# Fitting a helical minibinder to the loops of a papain-like amidase

A phenylalanine at the end of a run of three aromatic residues marks this site on the target, a permuted papain-like amidase of the YaeF/YiiX (C92) family from Paenibacillaceae. The starting design, an 89-residue minibinder, met the surrounding loops with its first and third helices. All structures and binding outcomes described here were computed, not measured.

Target sequence: MAKYPGTAIEMKAGDVLYSKKSLSTYFVGHVAIVGKSLNVYHAYPYGPGRTEGIDTYVASFANGDTISILRRGDGGTEAGVWAKNHINDIEKYYFNMDLDNVKLNYCSKFVWQAYIYAYNIDISDRNLTLKSRATHIYPDQIRDSSKLSLQGSIKVKK

Starting binder: MSFRRRINELKEFIRFILQNASDMIDFLSKKTKGKDKKTLKLIRKIVEKLMKRLEKSTDEEELEIMLEKPNKMMEILMKMMMELKKKKQ

Predicted structure:
């Protein structure tokens, strides 16, 4: 079974990778989601959504950065599948209040969408739906989700 | 969601984006020269103007329209950050 680099933690579909505000996360913070093939899917600045292997994802961070591994206890395979199936629907990285817009997306909204579409679960713990208006998803809200448990962290070493 | 709560949510989101832009400007200003530094000074002035306008606004439509400039500024700043990262490799 594949493990996250530098850890004893098995990689599982639906895992959410969280990183705090830093130079590596453009002072915004970042989240990504792991799919069934163990690729990492995320809305990333400069163009459409990004698909990459875990080693490539980790390589985009600086020495000393951490990546937290969050996991849903009841499983996350369907969220990971959703993410794979929709990563190429992302056309532009864009901050907006439209929770159902996949084409104009940002890192935390895309991961939130994976869980709402797959399981009808609001991982921001705010009773939001796709029809909720005038709201947004922050990476820290996903980090603090009651529906995800911290498994550990990758400590980036270069 | 109540009208007042929606306004506060919109303002918080815009403030978040503007604050992140300011952090990027602070970092990039120390690392850039010439044309890019002039661009950063221009963007900082726009951020300051938008922050003042944001704090005074009580209009949901104005706040939704206001998102366009912060998104454009973030795109420029993120592009500069990416170019800087490539040079260090």
């Amino acid at each position: 079974m594949a493990k996250y680099p530098g850890t004893a933690i098995e990689m599982k579909a639906g895992d959410v990778l969280y990183s705090k505000k830093s130079l590596s996360t453009y002072f915004v913070g970042h989240v990504a989601i792991v799919g069934k093939s163990l690729n990492v899917y995320h809305a990333y600045p400069y163009g459409p959504g990004r698909t990459e292997g875990i080693d490539t994802y980790v390589a985009s961070f600086a020495n000393g950065d951490t990546i937290s591994i969050l996991r849903r206890g009841d499983g996350g395979t369907e969220a990971g599948v959703w993410a794979k199936n929709h990563i190429n629907d992302i056309e532009k990285y864009y901050f907006n209040m439209d929770l159902d817009n996949v084409k104009l997306n940002y890192c935390s909204k895309f991961v939130w969408q994976a869980y709402i579409y797959a399981y009808n679960i609001d991982i921001s713990d705010r009773n939001l739906t796709l029809k909720s208006r005038a709201t947004h998803i922050y990476p820290d809200q996903i980090r603090d989700s009651s529906k995800l448990s911290l498994q550990g962290s990758i400590k980036v070493k270069k | 969601m109540s009208f007042r709560r929606r306004i506060n949510e919109l303002k918080e989101f815009i403030r978040f984006i503007l604050q992140n832009a300011s952090d990027m400007i602070d970092f990039l200003s120390k690392k850039t020269k010439g044309k890019d530094k002039k661009t950063l000074k221009l963007i900082r002035k726009i951020v300051e103007k938008l922050m003042k306008r944001l704090e005074k606004s009580t209009d949901e439509e104005e706040l939704e329209i206001m998102l366009e400039k912060p998104n454009k500024m973030m795109e420029i700043l993120m592009k500069m950050m990416m170019e800087l990262k490539k040079k260090k490799q």

Each step made one or more replacements in the parent, the best design up to that point, and was compared with it. Replacements always refer to the binder.

## Around the target's Phe95

The first step, Phe13Asn/Asn71Met, was predicted to weaken binding greatly. In helix 1, Phe13 had rested against the target's Phe95, Asn96, Met97, Tyr106, His136 and Tyr138. In helix 3, Asn71 had lain against the target's Tyr94 and Phe95, hydrogen-bonding to the latter's backbone. The variant could not be placed reliably, so its contacts were unknown, and either loss could have been responsible.

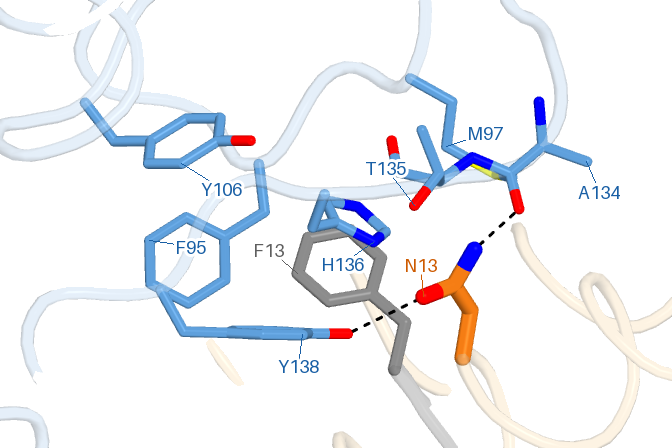
Phe13Asn near the target's Phe95, Met97, His136 and Tyr138, with the old side chain gray, the new one orange and target residues blue. Throughout, dashed lines are the polar contacts of just the one model drawn; the text goes by what most predictions agree on, which may be fewer bonds.

With Met74Phe alone, predicted affinity rose sharply. The methionine in helix 3 had reached only the target's Phe95, whereas the phenylalanine also met Val28, Pro45 and Tyr93. A broad, rigid ring probably filled this hydrophobic hollow better than a flexible chain, outweighing some packing lost by the binder's Met78 and Met81. This design became the parent.

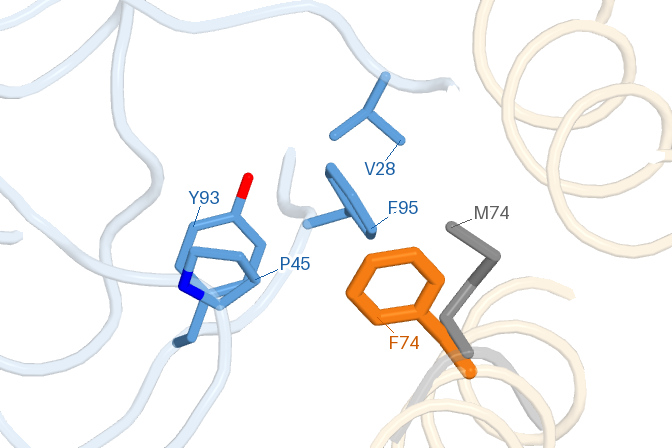
Met74Phe among the target's Val28, Pro45, Tyr93 and Phe95.

## Beside the target's Phe27 and Val28

Asn20Ala/Lys85Ile/Gln89Asn was predicted to improve binding. Alanine in helix 1 kept the contact with the target's Phe27 but gave up Val28 and a hydrogen bond to Lys21. Ile85 lost the lysine's hydrogen bond to the target's Tyr26, and position 89 had no lasting contact either way. The binder's Asp23 also lost its salt bridge, while Phe74 gained the target's Tyr26. Closer nonpolar packing may have repaid the polar losses, though no single replacement could be credited. All three were carried forward.

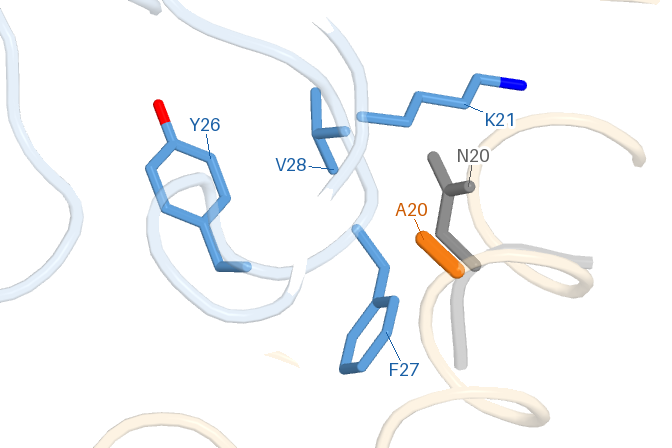
Asn20Ala beside the target's Lys21, Tyr26, Phe27 and Val28.

Ala20Val/Asn71Phe was strongly disfavored by the calculation. Valine added the target's Val28 to its contact with Phe27. Phe71 still lay against the target's Tyr94 and Phe95, but its side chain could not supply the backbone hydrogen bond. The binder's Phe13 also slipped from the target's Asn96, Met97 and Tyr106, suggesting that one or both bulkier residues had shifted the fit. The parent was retained.

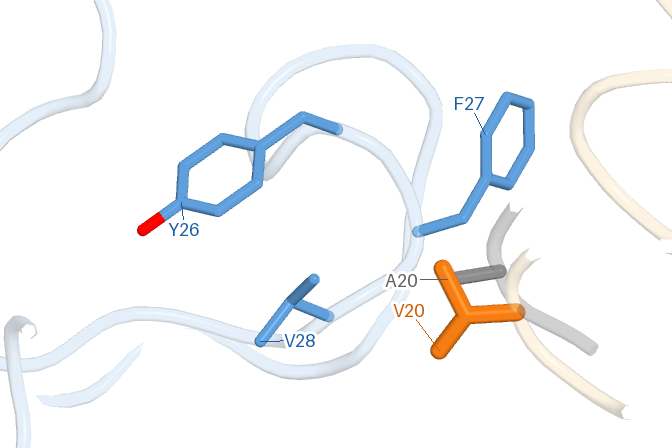
Ala20Val next to the target's Tyr26, Phe27 and Val28.

## The early turns of helix 1

The Glu9Asn/Phe13Leu variant was predicted to bind more tightly. Glu9 had formed a salt bridge with the target's Arg126 and hydrogen bonds with Thr135 and His136; the shorter asparagine instead bonded to the backbone of Ala134 and leaned on Thr135. Leu13 kept the target's Phe95, Asn96, Met97 and His136 while releasing Tyr106 and Tyr138. The binder's Glu12 gained a hydrogen bond to the target's His136. Smaller side chains may have let the helix settle better, and the pair passed together into the new parent.

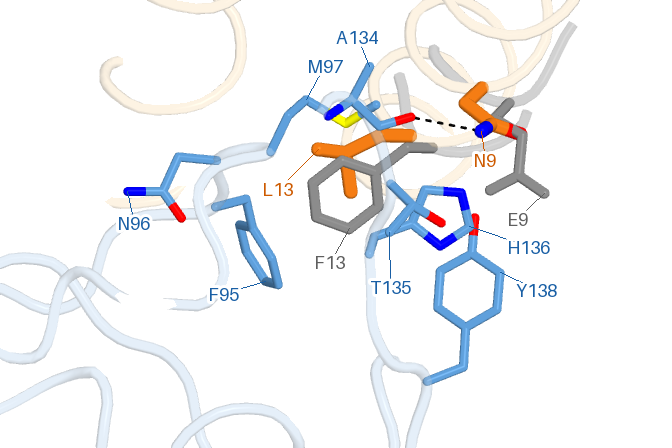
Phe13Leu and Glu9Asn facing the target's Phe95, Met97, Ala134, Thr135 and His136.

Arg6Lys/Lys38Arg left predicted affinity essentially unchanged and was not kept. Lysine at position 6 rested on the target's Ala134 as arginine had, while position 38, in helix 2, had no persistent target contact in either form. Both replacements preserved a long, positively charged side chain.

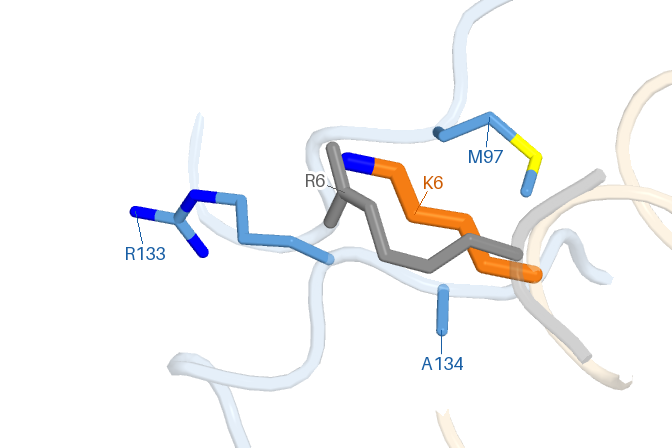
Arg6Lys near the target's Met97, Arg133 and Ala134.

## Helix 3 and the target's tyrosines

Glu68Ile made no appreciable difference to predicted binding. Both side chains only grazed the target's Tyr94, so a hydrophobic residue here probably had little surface to bury. A salt bridge appeared between the binder's Glu75 and the target's Lys92 without evident benefit, and the parent stayed.

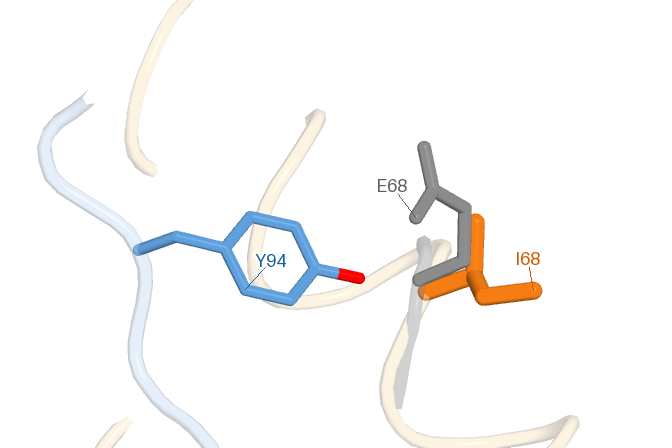
Glu68Ile beside the target's Tyr94.

The calculation was indifferent to Glu12Ser/Glu68Ile/Met78Val, which was set aside. Ser12 traded the hydrogen bond with the target's His136 for an added one with Tyr138, and Ile68 again merely brushed Tyr94. Val78 covered the target's Tyr26 and Pro45 as methionine had, suggesting that a short nonpolar side chain sufficed there.

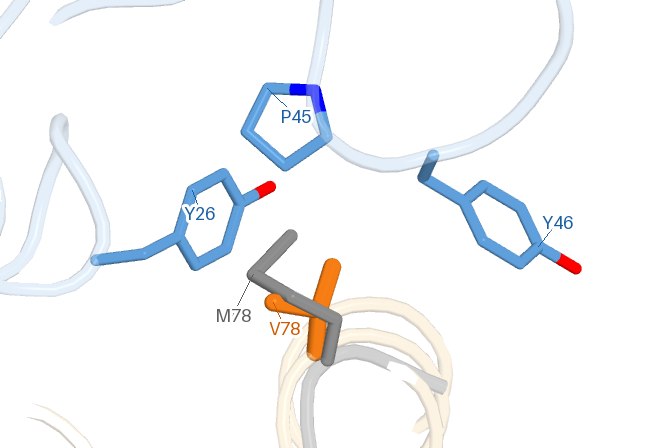
Met78Val by the target's Tyr26, Pro45 and Tyr46.

Predicted affinity held steady with Leu10Tyr/Met82Lys. In helix 1, Tyr10 kept the target's Met97 and reached Ala134 as well. Lys82 kept the target's Tyr46 and added Tyr26, plausibly because lysine's hydrocarbon stem can lie along a ring much as methionine does. The wider contacts earned the pair no place in the parent.

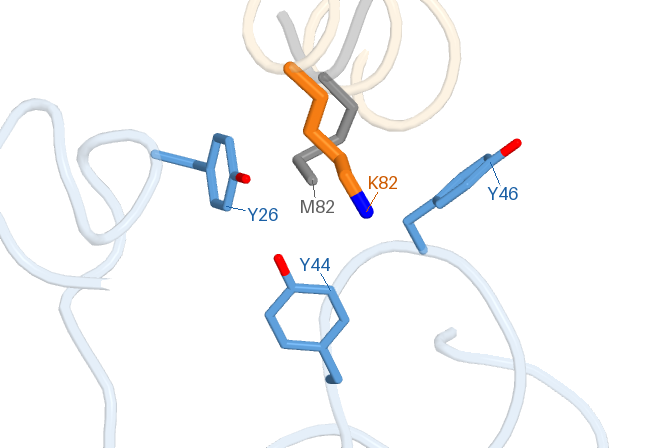
Met82Lys among the target's Tyr26, Tyr44 and Tyr46.

Phe16Tyr/Glu68Arg/Asn71Ala was predicted to impair binding severely and was discarded. In helix 1, Tyr16 retained the target's Val28 and Tyr138, added Lys21 and hydrogen-bonded to the Val28 backbone. Arg68 remained at the fringe of the target's Tyr94. Ala71 kept Tyr94 but lost both the packing and the hydrogen bond with Phe95. That loss was the likeliest cause, since large and small substitutes for Asn71 had now accompanied steep declines.

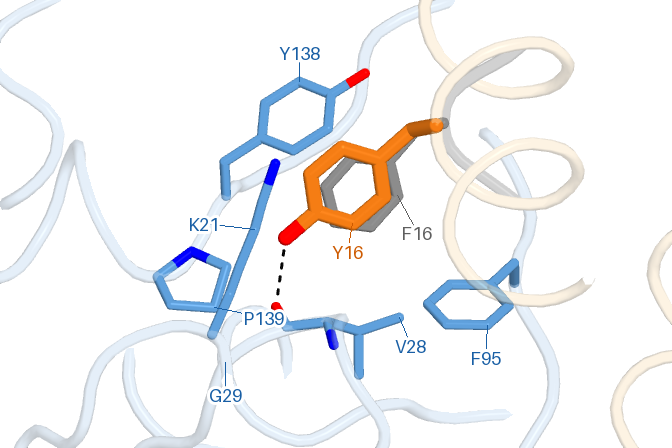
Phe16Tyr near the target's Lys21, Val28, Phe95 and Tyr138.

## Helix 1 along the target's Ala134 to Tyr138

Arg6Lys, this time alone, was neutral in the calculation and was not adopted. Either residue lay against the target's Ala134, so arginine's guanidinium group appeared to offer nothing special here.

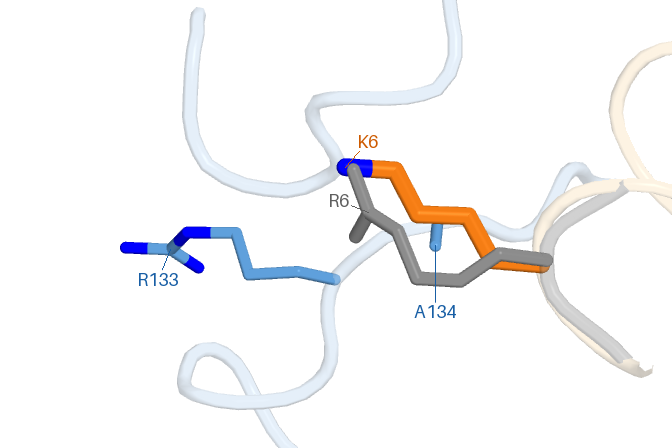
Arg6Lys alongside the target's Arg133 and Ala134.

Predicted affinity fell steeply with Leu13Tyr/Met24Gln/Glu75Leu. Tyr13 exchanged the target's Asn96 for Tyr138, while the binder's Asn9 and Glu12 lost their hydrogen bonds to Ala134 and His136. Gln24 stayed on the target's Phe27 and bonded to the Tyr26 backbone; position 75 went from skimming Lys92 to skimming Pro45. Phenylalanine had been accommodated at position 13, so tyrosine's hydroxyl may have been the difficulty, although the other replacements could have contributed. The parent stood.

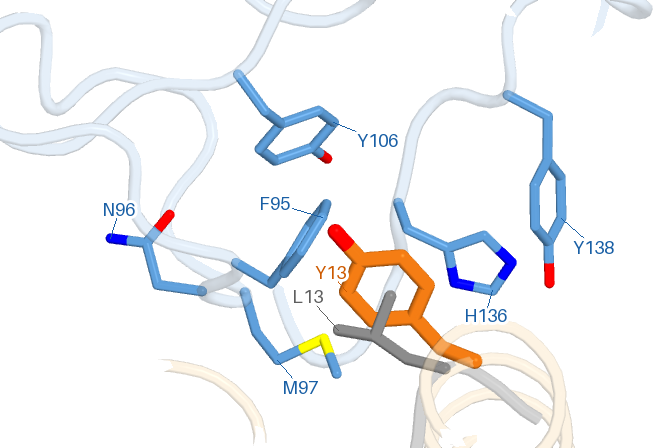
Leu13Tyr against the target's Phe95, Met97, His136 and Tyr138.

Leu10Ala/Phe16Ala/Asp23Lys was predicted to bind about as well as the parent, which it did not displace. Ala10 hardly reached the target's Met97, and Ala16 lost Val28 and only grazed Tyr138. Lys23 lay on the target's Phe27 as aspartate had. The contacts did not explain why so much packing could go, but neither large side chain seemed essential.

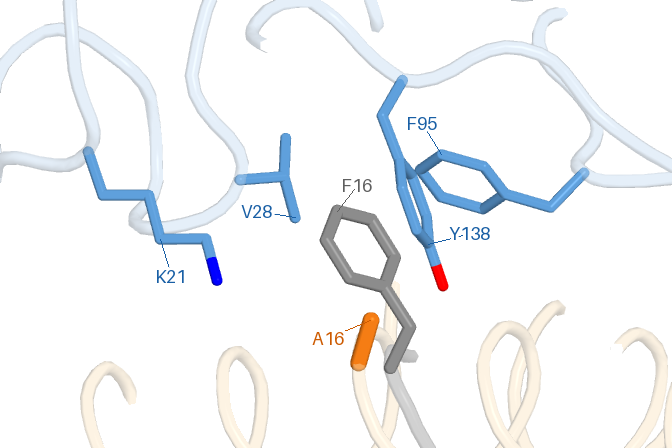
Phe16Ala near the target's Lys21, Val28, Phe95 and Tyr138.

Phe16Trp/Met82Leu had little effect on predicted affinity and was dropped. Tryptophan spread beyond the target's Val28 and Tyr138 to Phe95, Tyr106, His136 and Pro139, while Leu82 kept Tyr46. The binder's Glu12 lost its hydrogen bonds, perhaps offsetting the added packing. Touching more of the target did not in itself make a better design.

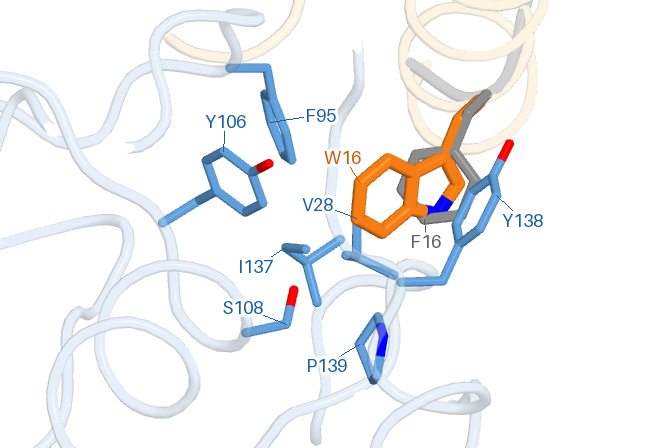
Phe16Trp among the target's Val28, Phe95, Tyr106, Tyr138 and Pro139.

Glu12Ser/Asp23Lys was neither favored nor disfavored by the calculation, leaving the parent in place. Serine again gave up the target's His136 and added a hydrogen bond to Tyr138, and Lys23 kept the target's Phe27. Removing one negative charge and reversing another without a net effect suggested that neither was needed.

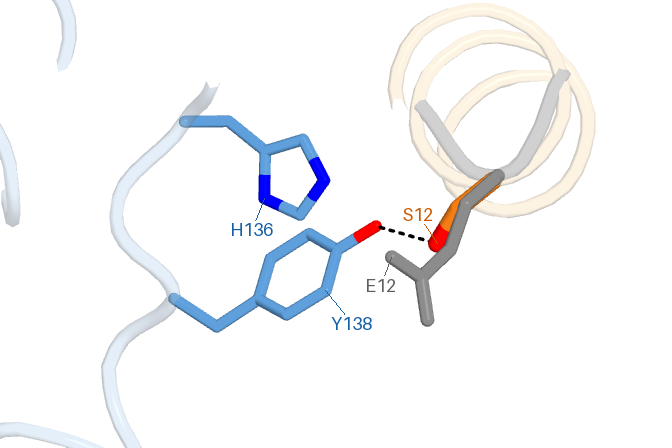
Glu12Ser beside the target's His136 and Tyr138.

The Asn9Asp/Leu13Glu/Met78Gly variant was predicted to bind far more weakly and was rejected. Asp9 lost the hydrogen bond to the target's Ala134 backbone; unlike asparagine, its charged side chain cannot donate one. Glu13 bonded to the target's His136 and Tyr138 but left Phe95 and Asn96, placing a charge on a largely nonpolar patch. Gly78 lost the target's Pro45 and scarcely met Tyr26, and glycine also tends to destabilize helices. Any of these could have contributed.

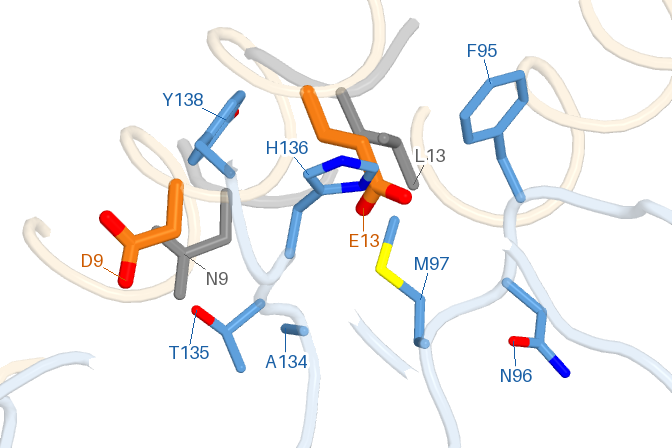
Leu13Glu and Asn9Asp near the target's Phe95, Met97, Ala134, Thr135 and His136.

## The Phe95 patch from both helices

With Leu13Ile, predicted binding was much the same, and leucine was retained. Isoleucine held the target's Phe95 and His136, released Asn96 and Met97, and gained packing and a backbone hydrogen bond with Tyr138. The binder's Glu12 lost its hydrogen bonds. Nonpolar character seemed to matter more at position 13 than exact shape.

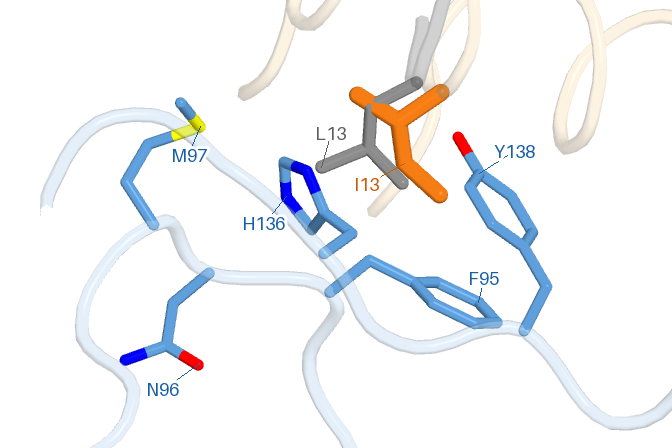
Leu13Ile by the target's Phe95, Asn96, Met97, His136 and Tyr138.

Ile17Phe/Asn71Met was predicted to weaken binding markedly and was not kept. Phe17, in helix 1, touched the target's Phe95 just as isoleucine had. Met71 preserved the packing against the target's Tyr94 and Phe95 but not the backbone hydrogen bond, and the binder's Glu12 lost its bonds too. The result again pointed to Asn71, although that residue was never replaced alone and crowding by Phe17 remained possible.

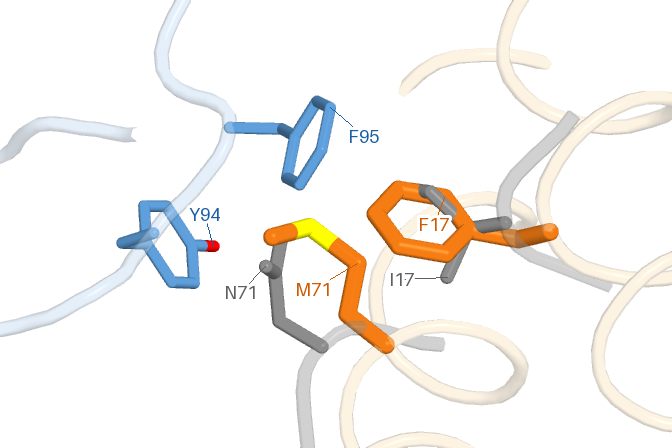
Asn71Met and Ile17Phe near the target's Tyr94 and Phe95.

## The interface as a whole

The best design overall carried Glu9Asn/Phe13Leu/Asn20Ala/Met74Phe/Lys85Ile/Gln89Asn. It was predicted to bind far more tightly than the starting design, with a confidently modelled interface.

Final binder: MSFRRRINNLKELIRFILQAASDMIDFLSKKTKGKDKKTLKLIRKIVEKLMKRLEKSTDEEELEIMLEKPNKMFEILMKMMMELIKKKN

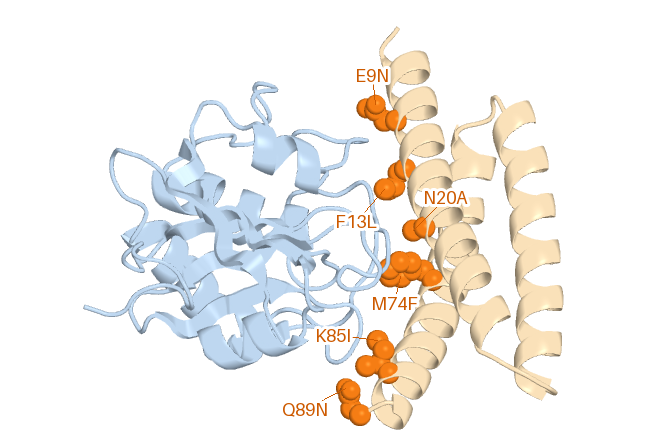
The whole final complex, with the target pale blue, the binder pale orange and side chains that differ from the start as orange spheres.

The predictions favored a binder that surrounded the target's Phe95. The clearest preference was for phenylalanine at binder position 74, among the target's Tyr26, Val28, Pro45, Tyr93 and Phe95. They also supported asparagine at 71, bonded to the Phe95 backbone, and a nonpolar residue at 13, whether leucine, isoleucine or phenylalanine. Ile17 completed this patch. Asparagine at 9 and alanine at 20 were favored as parts of combined replacements, and methionine or valine served at 78.

Binder positions 6, 10, 12, 16, 23, 68 and 82 tolerated alternatives, and extra bulk there brought no predicted gain. The calculations argued against giving up the hydrogen bond at 71 or placing polar or charged groups at 13. Glycine at 78, aspartate at 9, valine at 20 and phenylalanine at 17 also called for caution, though each appeared only alongside another suspect replacement.